# Side-chain swaps in a minibinder against methylmalonyl-CoA epimerase

The target is a bacterial methylmalonyl-CoA epimerase.

Target sequence: MKAKKIDHICIAVKNLSQAREIYENTLGLDLAAEYVAESEKIKVARYYLGEVALELMESTTPDGDVARFIEKKGEGVFLISYLVDDVDDALGELREKGEKTIDEKPRELMGNRYAFIMPPTRTCGVLTEIIEGDFNPGK

Starting binder sequence: SNRLEEVKKAIAGMSEEGQKAALIELLRELSKEAGIPISEEALEEKRKNWSVQDLIELVEAVERWN

Backbone model:
Amino acid sequence: MKAKKIDHICIAVKNLSQAREIYENTLGLDLAAEYVAESEKIKVARYYLGEVALELMESTTPDGDVARFIEKKGEGVFLISYLVDDVDDALGELREKGEKTIDEKPRELMGNRYAFIMPPTRTCGVLTEIIEGDFNPGK
Amino acid sequence: SNRLEEVKKAIAGMSEEGQKAALIELLRELSKEAGIPISEEALEEKRKNWSVQDLIELVEAVERWN
Repeated sequence: MKAKKIDHICIAVKNLSQAREIYENTLGLDLAAEYVAESEKIKVARYYLGEVALELMESTTPDGDVARFIEKKGEGVFLISYLVDDVDDALGELREKGEKTIDEKPRELMGNRYAFIMPPTRTCGVLTEIIEGDFNPGK
Repeated sequence: SNRLEEVKKAIAGMSEEGQKAALIELLRELSKEAGIPISEEALEEKRKNWSVQDLIELVEAVERWN
């Protein structure tokens, strides 16, 4: 497997509207899309910065993974997602190397395939995701 | 943390299948508490395909994050 670039960084936030104000006003970011990902129980504000996208994520439920993360760790970087050519091939290569991943099969959201691979403990405190294809909402 | 060690002691005499079931349940609980996105599909794949030792290692990693 080869990570080609950082596709996006997700930041867990308590209140999406308030976080948007900070990032849009302080850093001058332009909102590209805002959407709900029901399968992951999140509401997302997405921005593009050069080759990387930034996502601010608020949990839509009190028991969602983002809400639980904030309860334990506070607001902060929830994950970094790396672009790969093919998520199935990447997962297969990780298995061949003996890596034990969170997902053994891809998930899908809005036509794009992705997988969580390493828990934060194994990647220096940041949940690791891989993603394939062109996921560019609002672009 | 002592939850993994308590479970390891409780399951020591069980069959491999029983040990895996207990570790999967602990993994489900700990991941939900920590906000680590381990889906039910992923848990089922691990129940089928992972060794007891592999499950212990992941539970330990998740427990340490909590």

None of these binders has been made or assayed; all structures and binding effects are predictions.

## 1. Isoleucine 36 to arginine

The binder's Ile36 sits in a loop, resting against the target's Pro120. What happens when a long, charged arginine takes its place?

Prediction: The modelled interaction gets much weaker, and the starting design remains the running best. Arg36 cannot be placed reliably, but a charge probably suits this nonpolar spot poorly.

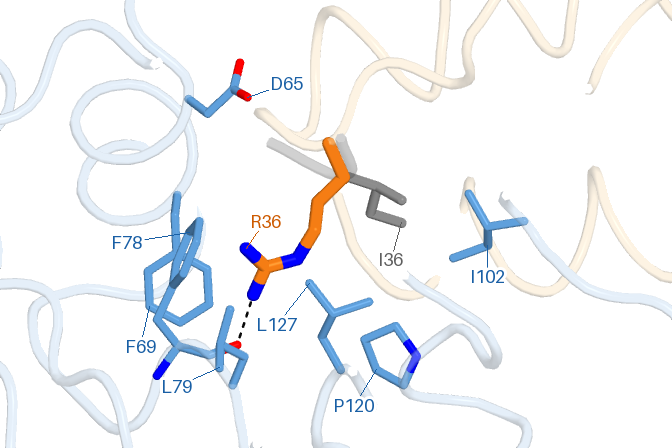
Isoleucine 36 to arginine, with the old side chain gray, the new one orange and target residues, including Ile102 and Pro120, blue. The close-ups each come from a single predicted structure, whose polar contacts are dashed; the text goes by what most predictions agree on, which may be fewer bonds.

## 2. Glycine 35 to asparagine

Next door in the loop, Gly35 grazes the target's Asp65, Arg68, Phe69 and Phe78. How does a polar asparagine fare among them?

Prediction: Predicted affinity decreases, and glycine stays. The position of Asn35 is uncertain. The loop may need glycine's small size or its unusual backbone freedom.

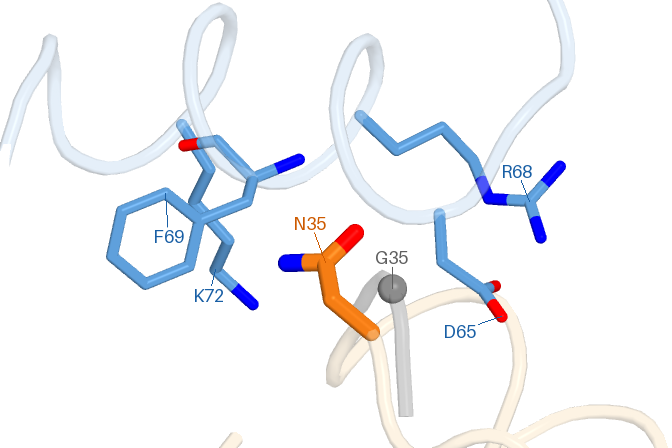
Glycine 35 to asparagine, near the target's Asp65, Arg68 and Phe69.

## 3. Glycine 35 to methionine

Suppose Gly35 becomes a flexible, nonpolar methionine. How does that suit its light contact with the target's Phe69 and Phe78?

Prediction: This mutant also scores below the running best, with no dependable placement for Met35. Since polar and nonpolar replacements both lose, space or backbone shape seems to matter more than polarity.

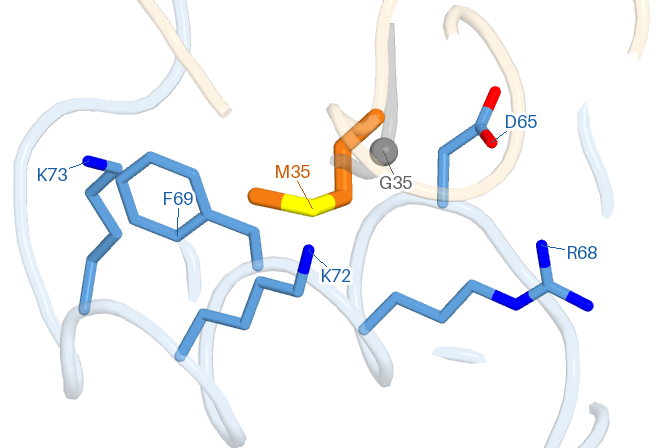
Glycine 35 to methionine, near the target's Arg68, Phe69 and Lys72.

## 4. Lysine 46 to arginine

From the binder's third helix, Lys46 hydrogen-bonds to the backbone of the target's Thr101 and Ile102 and forms a salt bridge with its Glu104. What does a different positive side chain do here?

Prediction: The swap is predicted to weaken binding greatly and is dropped. The contacts of Arg46 are unresolved. Charge alone appears insufficient, perhaps because lysine's compact tip fits between backbone oxygens where arginine's broad, flat group cannot.

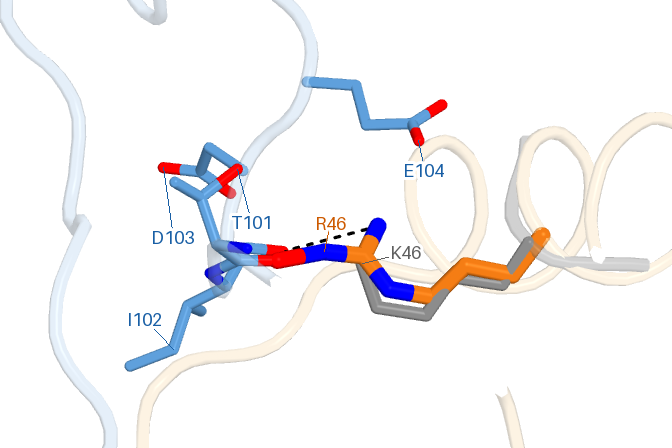
Lysine 46 to arginine, with the target's Thr101, Ile102 and Glu104.

## 5. Valine 62 to threonine

Val62, in the binder's fourth helix, has no lasting contact with the target. Does trading a methyl group for a hydroxyl matter?

Prediction: Predicted binding is about the same, so valine stays. Thr62 brushes the target's Thr121, which the binder's Trp65 now also meets. Binder residues Ile38, Lys46 and Ala61 lose, respectively, packing, a salt bridge and a hydrogen bond, so the contacts do not readily explain the even result.

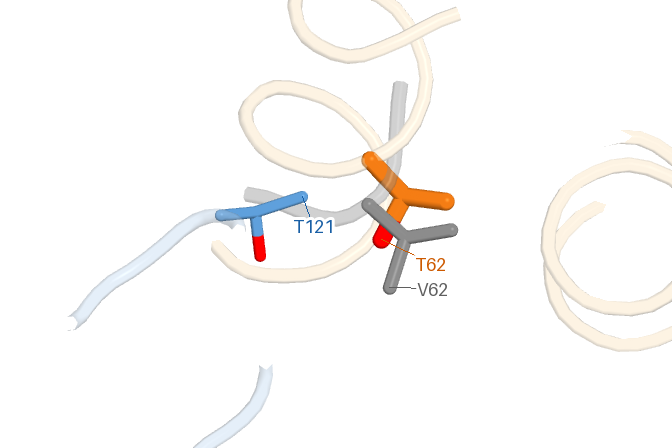
Valine 62 to threonine, beside the target's Thr121.

## 6. Glutamate 57 to alanine

On the same helix, Glu57 only just reaches the target's Arg122. What follows from trimming it to alanine?

Prediction: The mutant scores level with the running best and is not kept. Ala57 makes no consistent contact, suggesting that the glancing encounter contributes little.

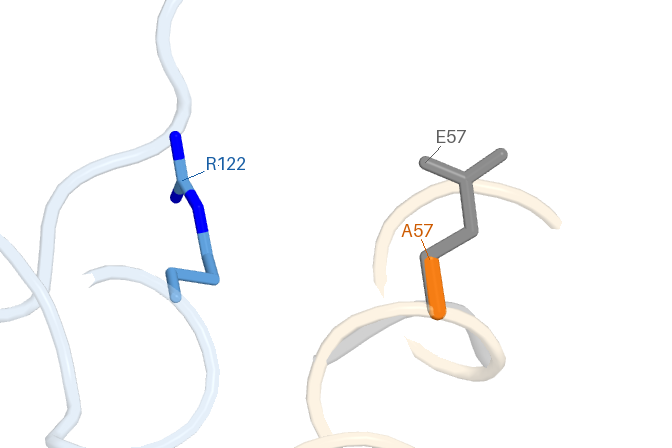
Glutamate 57 to alanine, beside the target's Arg122.

## 7. Arginine 64 to alanine

Near the end of that helix, Arg64 lies against the target's Thr121. What does trimming do here?

Prediction: Predicted affinity increases, making this the running best. Ala64 only skims Thr121, and elsewhere the binder's Glu45 no longer sits close to the like-charged Glu104 of the target. That relief may help, as may removing a long side chain that is costly to immobilize.

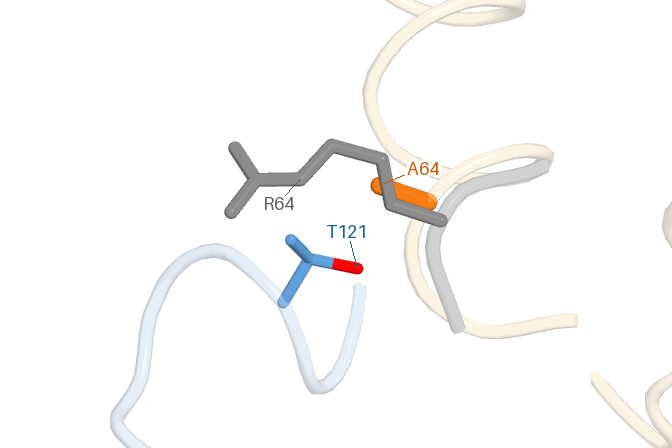
Arginine 64 to alanine, beside the target's Thr121.

## 8. Aspartate 54 to isoleucine

Asp54, also in the fourth helix, both leans on the target's Lys100 and pairs with its charge. How does a nonpolar isoleucine compare?

Prediction: Predicted binding is weaker, so aspartate remains. Ile54 still lies against Lys100 but cannot form the salt bridge, which is probably the valuable part of the contact.

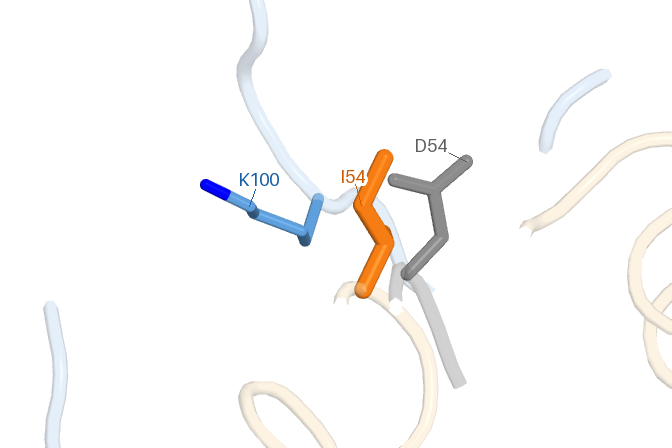
Aspartate 54 to isoleucine, beside the target's Lys100.

## 9. Alanine 61 to proline

The backbone of Ala61, in the fourth helix, hydrogen-bonds to the target's Thr121. What does a rigid proline ring change?

Prediction: The modelled interaction gets stronger, and Pro61 joins Ala64 in the running best. It keeps the hydrogen bond and nestles against the target's Pro119, Thr121 and Arg122, while the binder's Leu58 meets the target's Lys100. Proline often disrupts helices, but the added packing seems to outweigh any such cost.

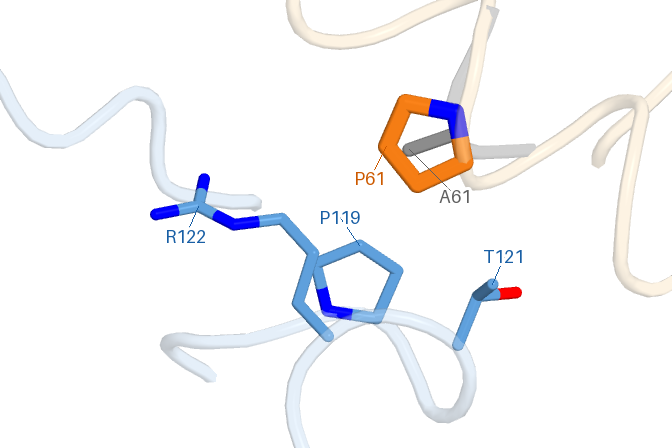
Alanine 61 to proline, with the target's Pro119, Thr121 and Arg122.

## 10. Leucine 55 to isoleucine

Leu55, in the same helix, makes no regular contact with the target. Does moving its branch point have an effect?

Prediction: Predicted affinity hardly moves, and leucine stays. Ile55 is equally uninvolved, which probably explains the indifference.

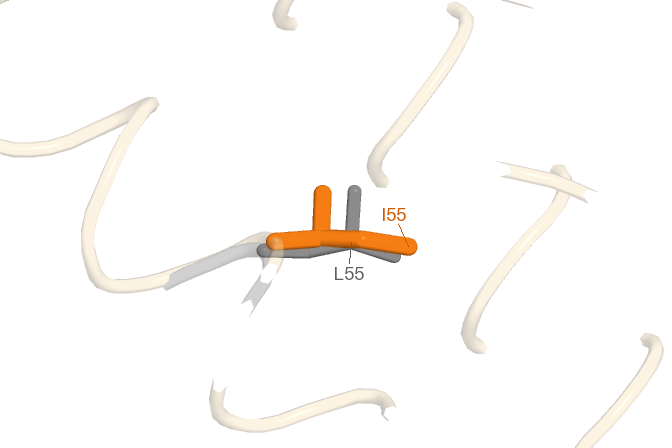
Leucine 55 to isoleucine, with no target residue close enough to draw.

## 11. Glutamate 44 to lysine

Glu44, in the binder's third helix, has no stable partner on the target. What if its charge is reversed?

Prediction: The modelled interaction is essentially unchanged, and the swap is set aside. Lys44 finds no partner either, so charge here appears to count for little.

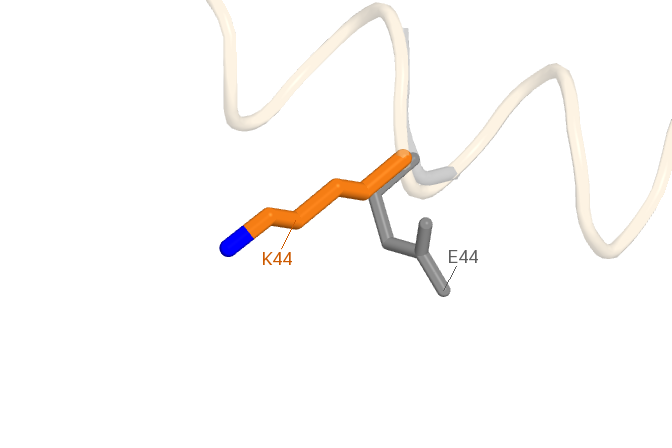
Glutamate 44 to lysine, with no target residue near enough to show.

## 12. Proline 37 to arginine

In the binder's loop, Pro37 rests on the target's Phe116 and Leu127 and makes a backbone hydrogen bond to its Arg107. How does arginine do in this position?

Prediction: The mutant scores far below the running best. Arg37 keeps the hydrogen bond and forms salt bridges with the target's Glu40 and Asp65, but abandons Phe116 and Leu127. The new charge pairs apparently cannot replace proline's nonpolar fit and stiffness.

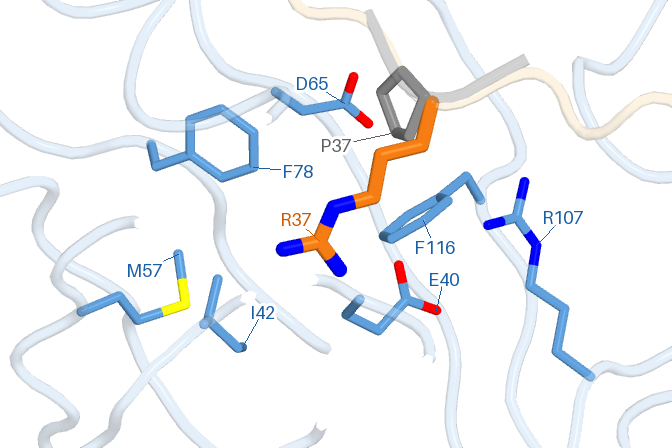
Proline 37 to arginine, with the target's Glu40, Asp65, Arg107 and Phe116.

## 13. Isoleucine 36 to tyrosine

In the running best, Ile36 touches both Ile102 and Pro120 of the target. What comes of a larger, aromatic side chain?

Prediction: Predicted affinity decreases sharply, so isoleucine stays. Tyr36 lies against the target's Pro119 and Pro120 but gives up Ile102. Its flat ring probably cannot fill the space as branched isoleucine does.

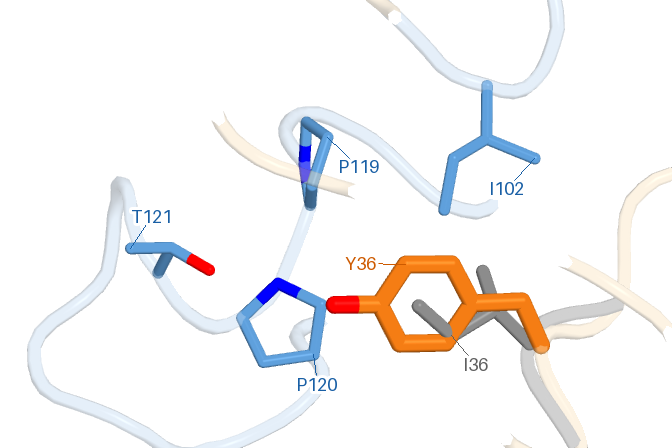
Isoleucine 36 to tyrosine, with the target's Ile102, Pro119 and Pro120.

## 14. Isoleucine 36 to alanine

And if Ile36, lying against the target's Ile102 and Pro120, shrinks to alanine?

Prediction: Predicted binding is far weaker, and the mutant is discarded. Ala36 loses both contacts and merely grazes the target's Asp65. Together with arginine and tyrosine, this points to a need for a medium-sized aliphatic side chain.

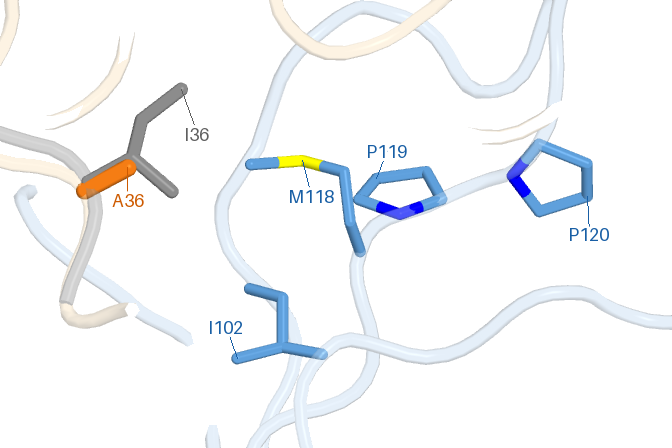
Isoleucine 36 to alanine, with the target's Ile102, Met118 and Pro120.

## 15. Asparagine 49 to threonine

Asn49, in the binder's third helix, forms no persistent target contact. Does another small polar residue make a difference?

Prediction: The two designs score about alike, and asparagine remains. Thr49 does not engage the target either. The binder's Leu58 slips off the target's Lys100, seemingly at little cost.

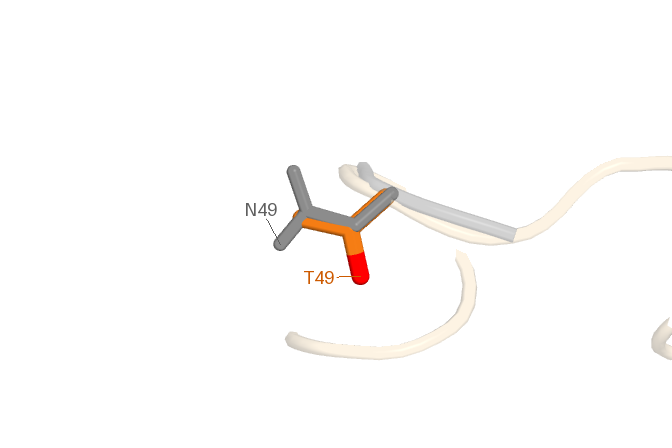
Asparagine 49 to threonine, with no target residue within drawing range.

## 16. Glycine 35 to arginine

Gly35 lightly touches both the acidic Asp65 and the basic Arg68 of the target. What does a positive side chain do in this mixed setting?

Prediction: This swap is predicted to weaken binding severely, and glycine is retained. Arg35 presses against the target's Arg68, Phe69, Lys72 and Lys73, and the binder's Trp65 loses its backbone hydrogen bond to Lys73. Repulsion from that lysine probably adds to the penalty seen with the other replacements for glycine.

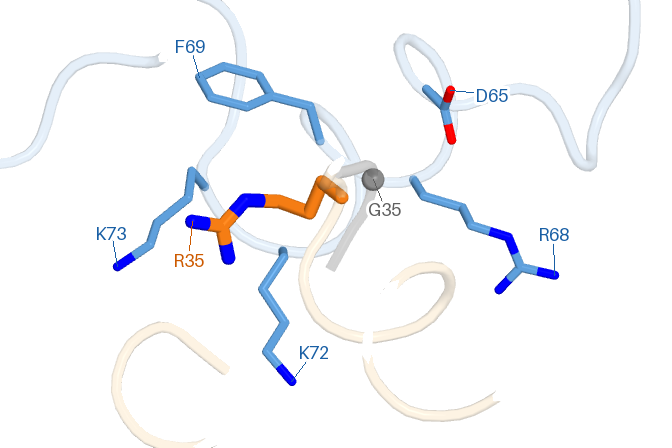
Glycine 35 to arginine, with the target's Arg68, Phe69, Lys72 and Lys73.

## 17. Lysine 46 to threonine

The binder's Lys46 engages the target's Glu104 and the backbone of its Thr101 and Ile102. How does a short side chain with a hydroxyl compare?

Prediction: The modelled interaction gets far weaker, so lysine stays. Thr46 loses the hydrogen bonds and salt bridge, scarcely reaching Glu104. Given the arginine result, the site seems to require lysine's length, charge and tip shape together.

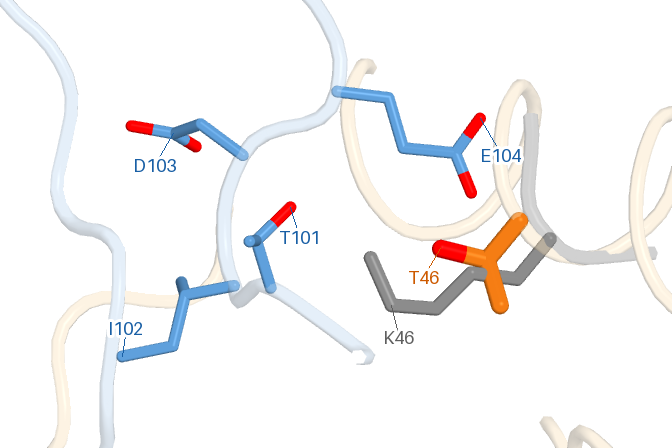
Lysine 46 to threonine, with the target's Thr101, Ile102 and Glu104.

## 18. Serine 39 to threonine

Ser39, in the binder's loop, makes faint contact with the target's Asp103 and Arg107. What does an extra methyl group do?

Prediction: The swap is predicted to strengthen binding and enters the running best. Thr39 only brushes Arg107, while the binder's Val62 settles against the target's Pro119. The local contacts do not explain the gain, though a branched side chain might steady the loop.

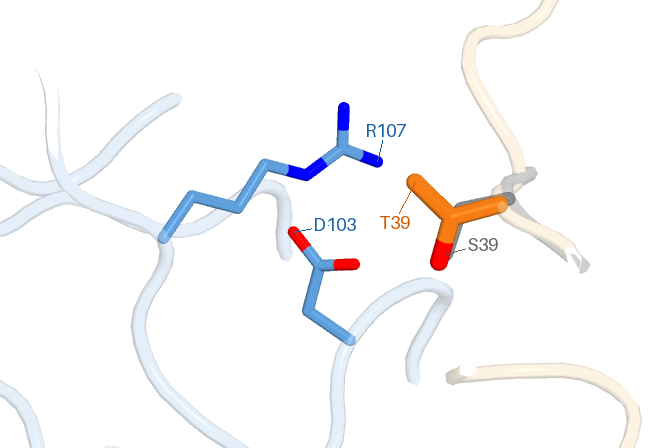
Serine 39 to threonine, with the target's Asp103 and Arg107.

## What this target wants from a binder

The best design overall combines arginine 64 to alanine, alanine 61 to proline and serine 39 to threonine. Its predicted binding is far stronger than the starting design's, and its interface is modelled with confidence.

Final binder sequence: SNRLEEVKKAIAGMSEEGQKAALIELLRELSKEAGIPITEEALEEKRKNWSVQDLIELVEPVEAWN

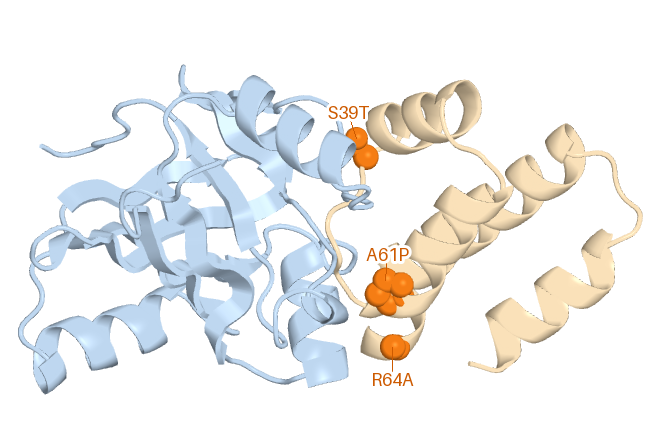
The final complex, with the target pale blue, the binder pale orange and the changed side chains as orange spheres.

The predictions favor a binder loop with glycine at 35, isoleucine at 36 against the target's Ile102 and Pro120, and proline at 37 against its Phe116 and Leu127. Threonine is preferred to serine at 39.

On the helices, they favor lysine at 46, reaching the target's backbone and Glu104, and an acidic residue at 54, paired with its Lys100. Beside the target's Thr121, compact side chains do well: proline at 61 and alanine at 64. The binder's Ile38, Glu45, Trp50, Leu58 and Trp65 also line the interface, but no mutant tests them.

Binder positions 44, 49 and 55 tolerate the swaps tried. So do 57 and 62 in the starting design, although both contact the target in the final one. The predictions argue against arginine at 35, 36, 37 or 46, against resizing Ile36, and against removing the charge at 46 or 54.